Student: The target is a jacalin-type lectin domain-containing protein from Peronospora: MLRLFVAALALIAGRVAASKNHTKVGRLFGGNTGRPFSDMDFVLRGQTVTSIKIRYGERVDGVGLGITQSSGKYEEMYHGGNTGNEHVWSLSQHEIITAIECHWRVKDGEIRIFYIEFMTSDRSISGGIPTRNIGSETAPSGHRLGGLYGTSGAGLNSVGAIWTRLE

The starting minibinder is: NDNDQENRDELREFLEEFVEELIEFVDEIIEQLREVRRSGGSRDDRREAIMMIISEVSNFLFEFVIDLFLVLKDIRQRQ

Tutor: Every structure and binding change here comes from computation rather than laboratory measurement.

Student: Which way does the binder replacement E63Y shift predicted affinity?

Tutor: Downward; affinity likely drops. E63 rests against target R27, and tyrosine also reaches V25 and G26. But the binder shifts, and its F62 loses target P36 and G150, so the larger ring may gain contacts at a neighbour's expense.

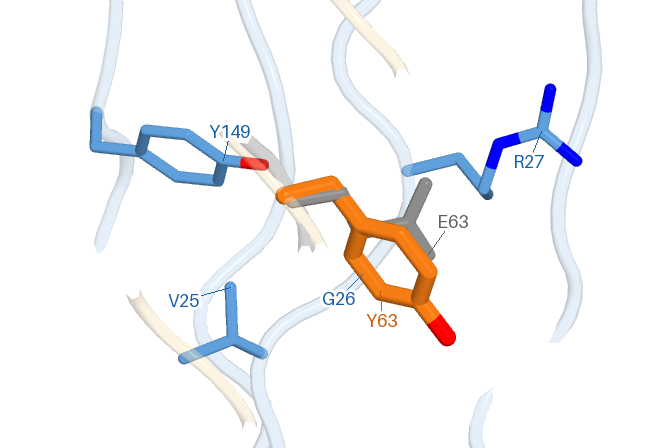
E63Y near target V25, G26 and R27, with the old side chain gray, the new one orange and target residues blue. These views use one predicted model apiece and draw its polar contacts as dashes; the text goes by what most predictions agree on, which may be fewer bonds.

Student: Is complex formation favoured or disfavoured by I54R/F64Y/V71I?

Tutor: Disfavoured, in the prediction. The pose moves, and binder position 64 trades target I12 for R15, while R54 and I71 only graze the target. No single replacement can be blamed.

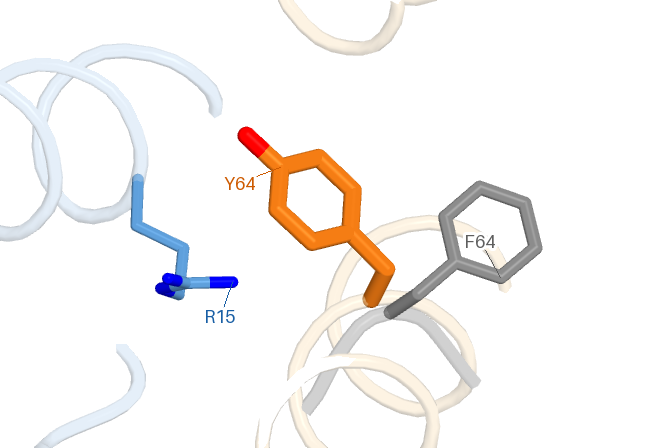
F64Y beside target R15.

Student: Is F14W/V57K/L61Y favourable or unfavourable for binding?

Tutor: Strongly unfavourable, as modelled, with no reliable placement of the binder. Its V57 originally lies against target F5, where a charged lysine may fit poorly, but the enlarged side chains at 14 and 61 could also matter.

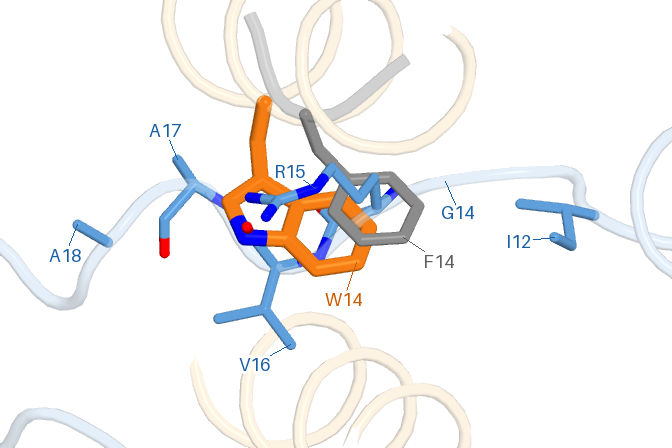
F14W overlaid on the earlier pose, near target V16 and A17.

Student: Does F25W leave binding intact?

Tutor: No, it is predicted to impair binding. The pose shifts, yet neither ring touches the target consistently, so the contacts leave this unexplained.

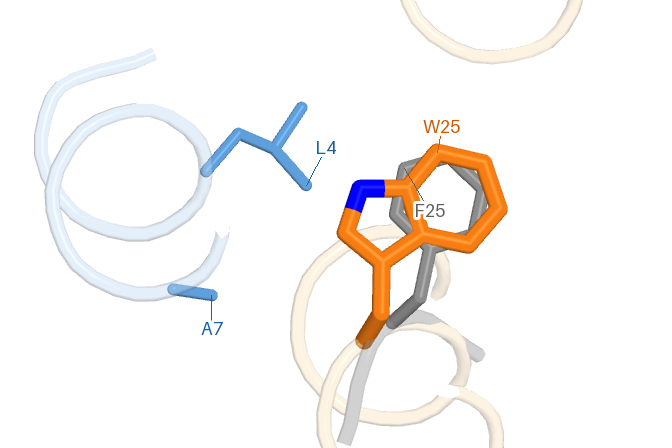
F25W near target L4 and A7.

Student: True or false: F69L would boost affinity.

Tutor: True, predicted affinity goes up, and this mutant becomes the incumbent. F69 lies against target M40 and L44, whereas leucine has no steady partner. The binder repositions, so shedding bulk perhaps lets its second helix settle better.

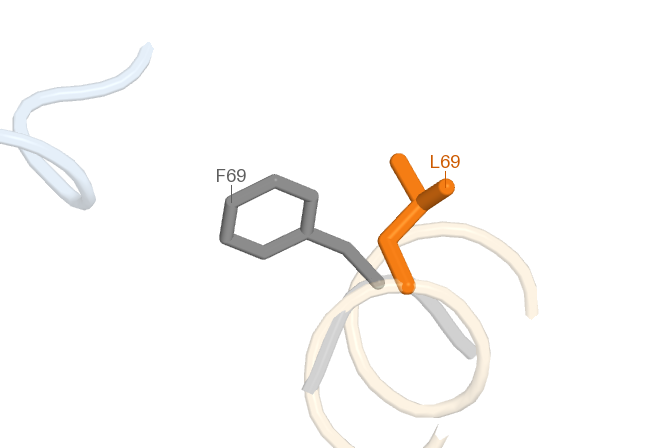
F69L, with no target residue close enough to draw.

Student: What is the binding consequence of E10D/F25I/F62W?

Tutor: Greatly reduced predicted binding. W62 keeps phenylalanine's target partners, L28, P36, Y149 and G150, and adds T151, while D10 forms a salt bridge with target K20. However, position 25 loses target L11, and binder K73 loses its salt bridge to target D41. New contacts evidently guarantee nothing.

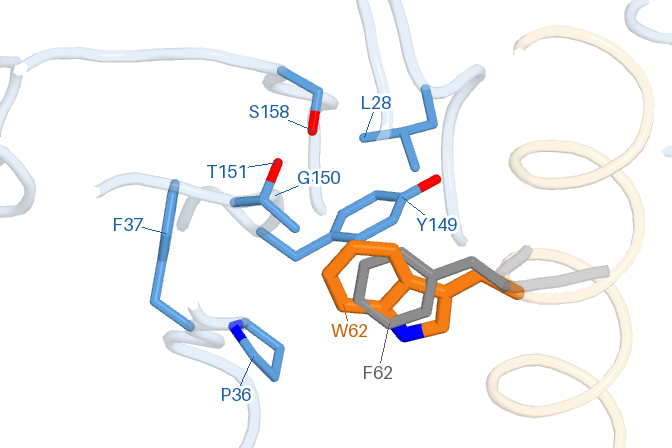
F62W among target L28, P36, Y149, G150 and T151.

Student: In which direction does I66L/L70F/K73R move affinity?

Tutor: Upward, by prediction, making this the incumbent. L66 keeps target V25 and Y149 and adds M40 and I162. F70 gives up target L44 but gains V25 and I162. R73 exchanges the salt bridge for a hydrogen bond to target M40's backbone, and binder L69 now touches M40 too. Together they plausibly cover this hydrophobic patch more fully.

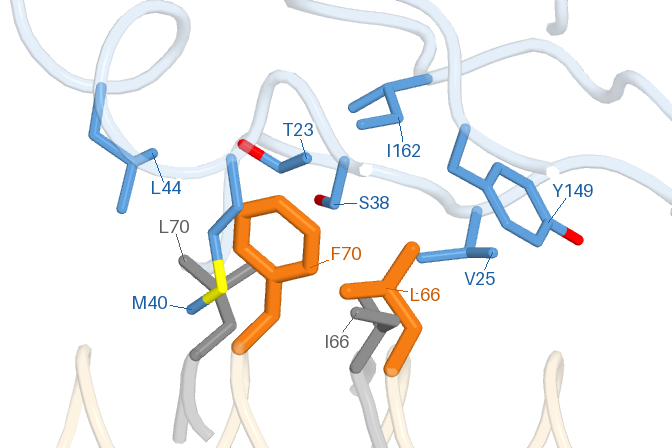
L70F and I66L with target T23, V25, M40, Y149 and I162.

Student: Does I54G/S55A/F64Q/D67K favour or disfavour the complex?

Tutor: The complex is predicted to be favoured, so these replacements carry forward. S55's hydrogen bond to target G30's backbone gives way to alanine packing against G31 and N32. As the pose shifts, binder S58 gains a hydrogen bond to target N32, and binder N59 loses one to target L28. K67 retains target V25, while G54 and Q64 make little or no contact. Small side chains may suit this glycine-rich loop, though the credit cannot be divided.

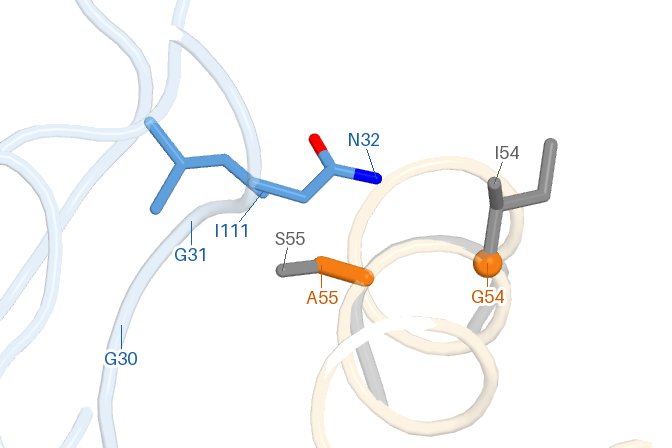
S55A and I54G beside target G30, G31 and N32.

Student: Would F62L/L66F/K67V/D74E be favourable for binding?

Tutor: Highly unfavourable, in the prediction. L62 retains only target L28. F66 moves toward target F37 and S38, leaving V25, M40 and I162, and binder F70 also loses V25 and I162. That disrupted packing is a plausible cause.

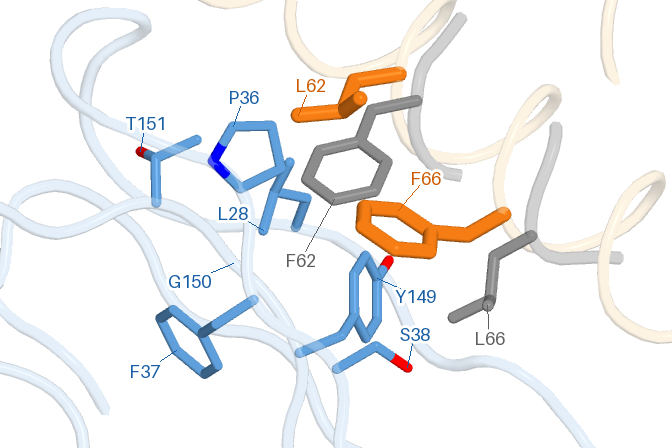
L66F and F62L near target L28, F37, S38 and Y149.

Student: Is binding left intact by L66N?

Tutor: No, predicted binding suffers badly. Of leucine's target partners, asparagine keeps only Y149. Binder L69 also loses target M40, and binder F70 loses target I162. A polar amide probably suits this greasy patch poorly and unsettles the neighbouring packing.

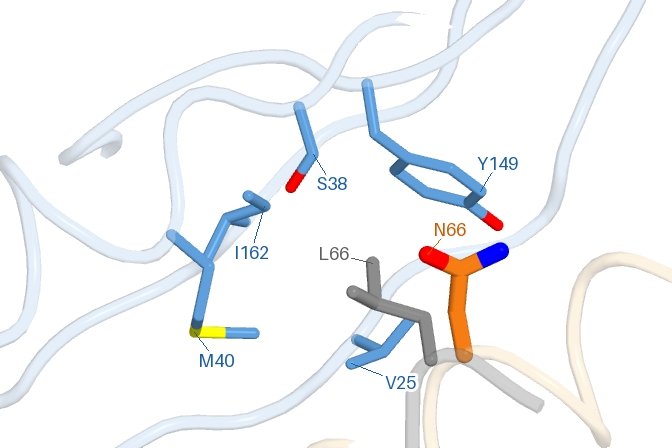
L66N with target V25, M40, Y149 and I162.

Student: True or false: F62R would raise affinity.

Tutor: False; predicted affinity stays about level. Arginine keeps target L28 and adds T151, while losing P36, Y149 and G150. Its long carbon chain may stand in for some of the ring's packing, so an aromatic residue seems dispensable here.

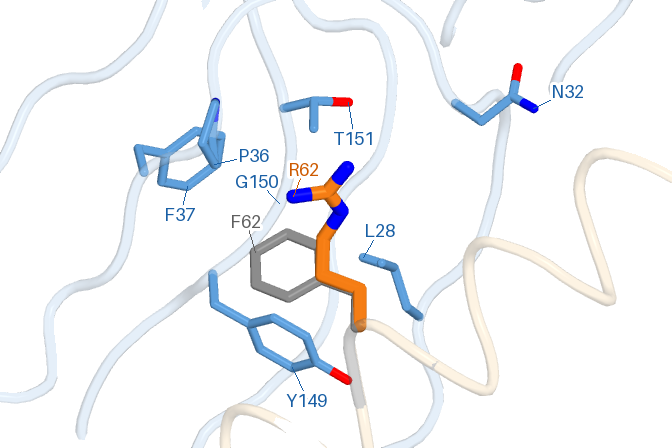
F62R among target L28, P36, Y149 and T151.

Student: How would you summarise binding for E24A/D27E/S42G?

Tutor: Essentially unaltered, as computed. Binder positions 24 and 27 lie in the first helix and 42 in a loop, with no lasting target contact before or after. The incumbent stays.

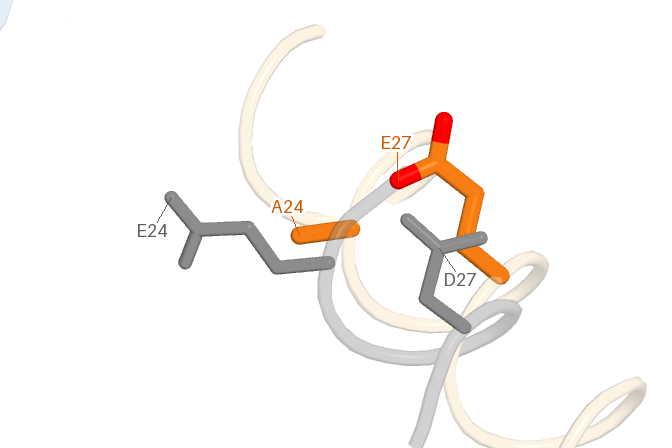
E24A and D27E, with no target residue close enough to draw.

Student: Where does E13K/M51W/N59I/F62V send affinity?

Tutor: Sharply downward, by prediction, and no dependable pose emerges. In the incumbent, M51 touches target V106 and I111, and N59 hydrogen-bonds to target G30's backbone. Isoleucine's side chain cannot make that bond, tryptophan may crowd its site, and valine has less reach than F62. Any of these could contribute.

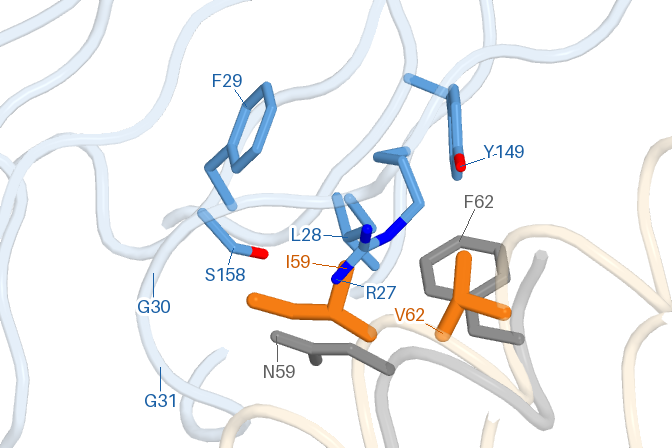
F62V and N59I overlaid on the earlier pose, near target L28, G30 and Y149.

Student: Is complex formation favoured by F62Y/L66Y/F70I/R78S?

Tutor: It is heavily disfavoured, as modelled. Y66 hydrogen-bonds to target S38 but loses I162, Y62 loses target P36, and I70 retains only target M40. Binder L69 and R73 both lose M40. The new polar contact apparently cannot offset the thinner packing.

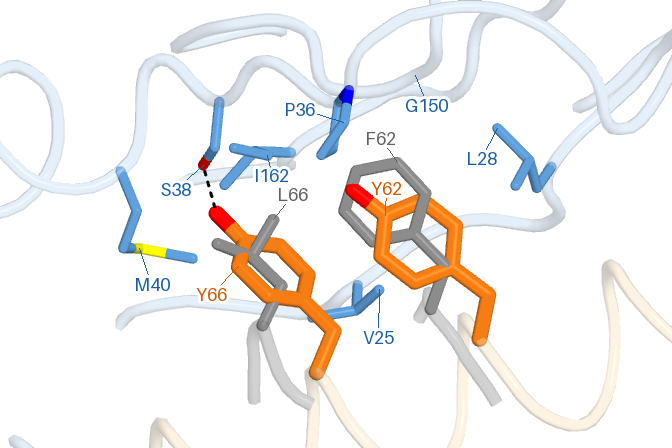
F62Y and L66Y near target V25, L28, S38 and M40.

Student: Is D2E/R37A/M52L favourable or unfavourable?

Tutor: Neither; predicted binding looks neutral, though the pose shifts. Binder position 52 keeps target I111 and swaps W104 and R105 for V106. Positions 2 and 37 have no steady target contact either way.

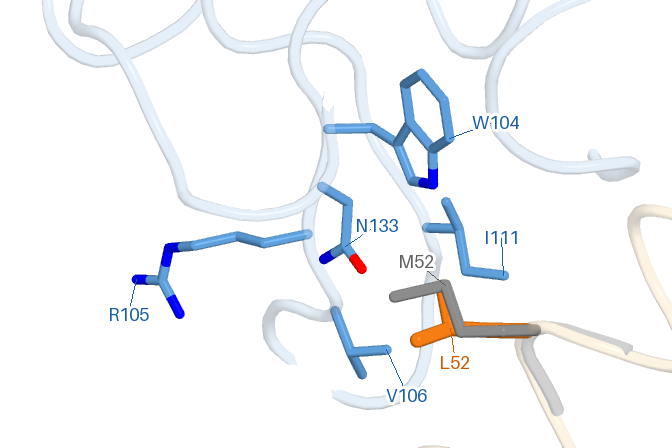
M52L with target W104, R105, V106 and I111.

Student: Does M52L alone leave binding intact?

Tutor: Yes, predicted binding is essentially untouched. The same exchange of partners occurs, and binder M51 gains target E110. Either hydrophobic side chain seems adequate on this surface.

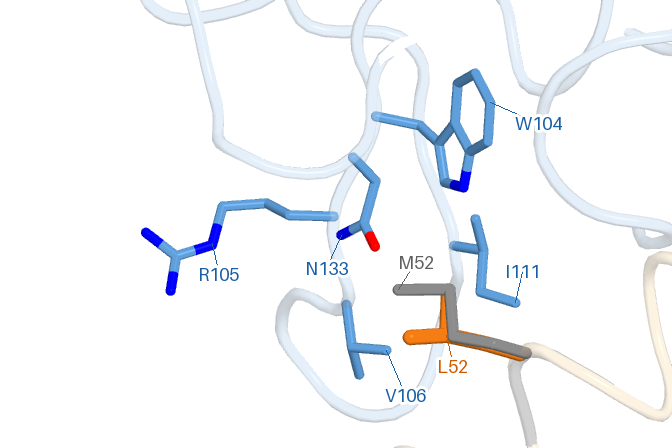
M52L alone, beside target W104, R105, V106 and I111.

Student: True or false: L69Q would strengthen binding.

Tutor: False; expected affinity holds level. Glutamine touches target M40 just as leucine does. Since both are tolerated, the earlier gain from F69L may owe more to removing the ring than to leucine itself.

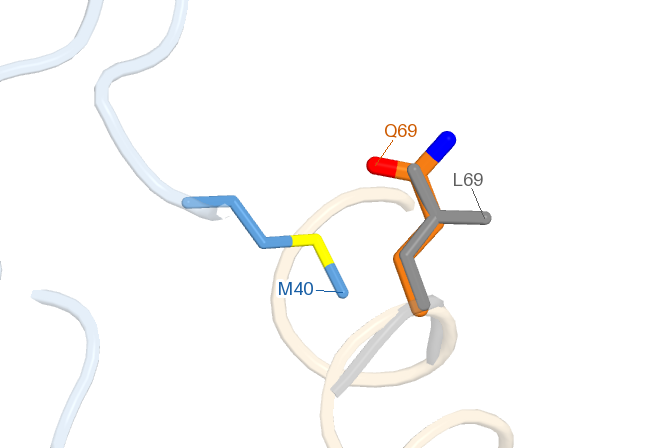
L69Q beside target M40.

Student: What does L66M mean for binding?

Tutor: Little change is predicted. Methionine keeps target V25 and Y149, adds S38, and loses M40 and I162. Asparagine also loses those last two yet fares far worse, suggesting that hydrophobic character and contact with V25 matter more than leucine's exact shape.

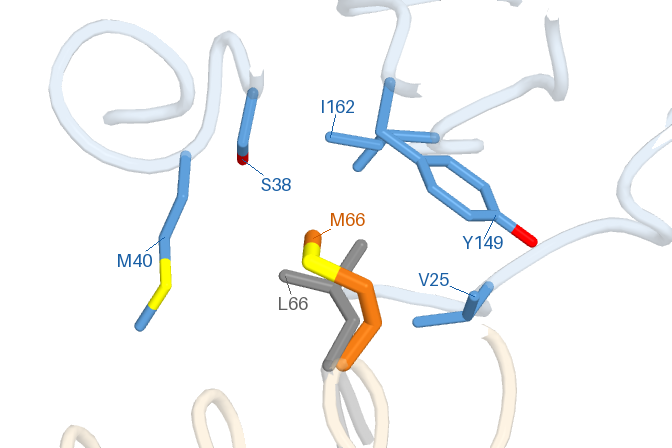
L66M with target V25, S38, M40, Y149 and I162.

Student: Which design is best overall?

Tutor: The incumbent, carrying I54G/S55A/F64Q/I66L/D67K/F69L/L70F/K73R. Its interface is confidently modelled, and its predicted binding is far better than the starting design's.

Its sequence is: NDNDQENRDELREFLEEFVEELIEFVDEIIEQLREVRRSGGSRDDRREAIMMIGAEVSNFLFEQVLKLLFVLRDIRQRQ

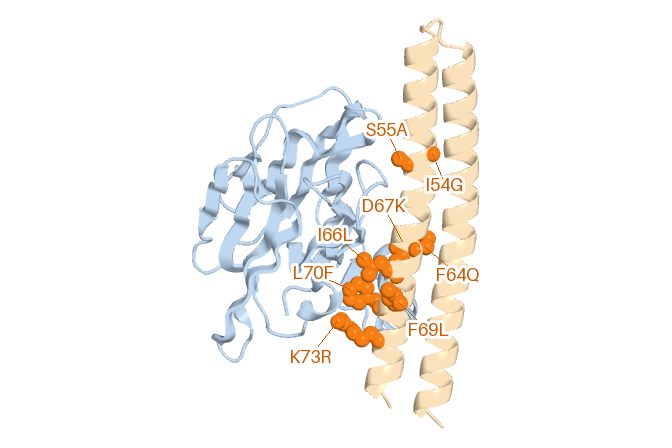
The whole final complex, with the target pale blue, the binder pale orange and side chains that differ from the start as orange spheres.

Student: What does this target want from a binder?

Tutor: The predictions favour an interface carried by the binder's second helix. Position 66 wants leucine or methionine against target V25 and Y149. Beside it, F70 covers target T23, V25, M40 and I162, and R73 hydrogen-bonds to the backbone of target M40 and V43, although those two replacements are never assessed alone. Position 69 does well with leucine or glutamine, and 62 accepts phenylalanine or arginine against target L28.

Further along, the favoured design puts small A55 against the target's G30–N32 loop, with polar S58 and N59 supplying hydrogen bonds. Binder M51 and a methionine or leucine at 52 pack near target V106 and I111.

The clearest things to avoid are asparagine at 66, tyrosine at 63, tryptophan at 25 and phenylalanine at 69. Aromatic rings at 66 are also suspect, though they appear only alongside other replacements.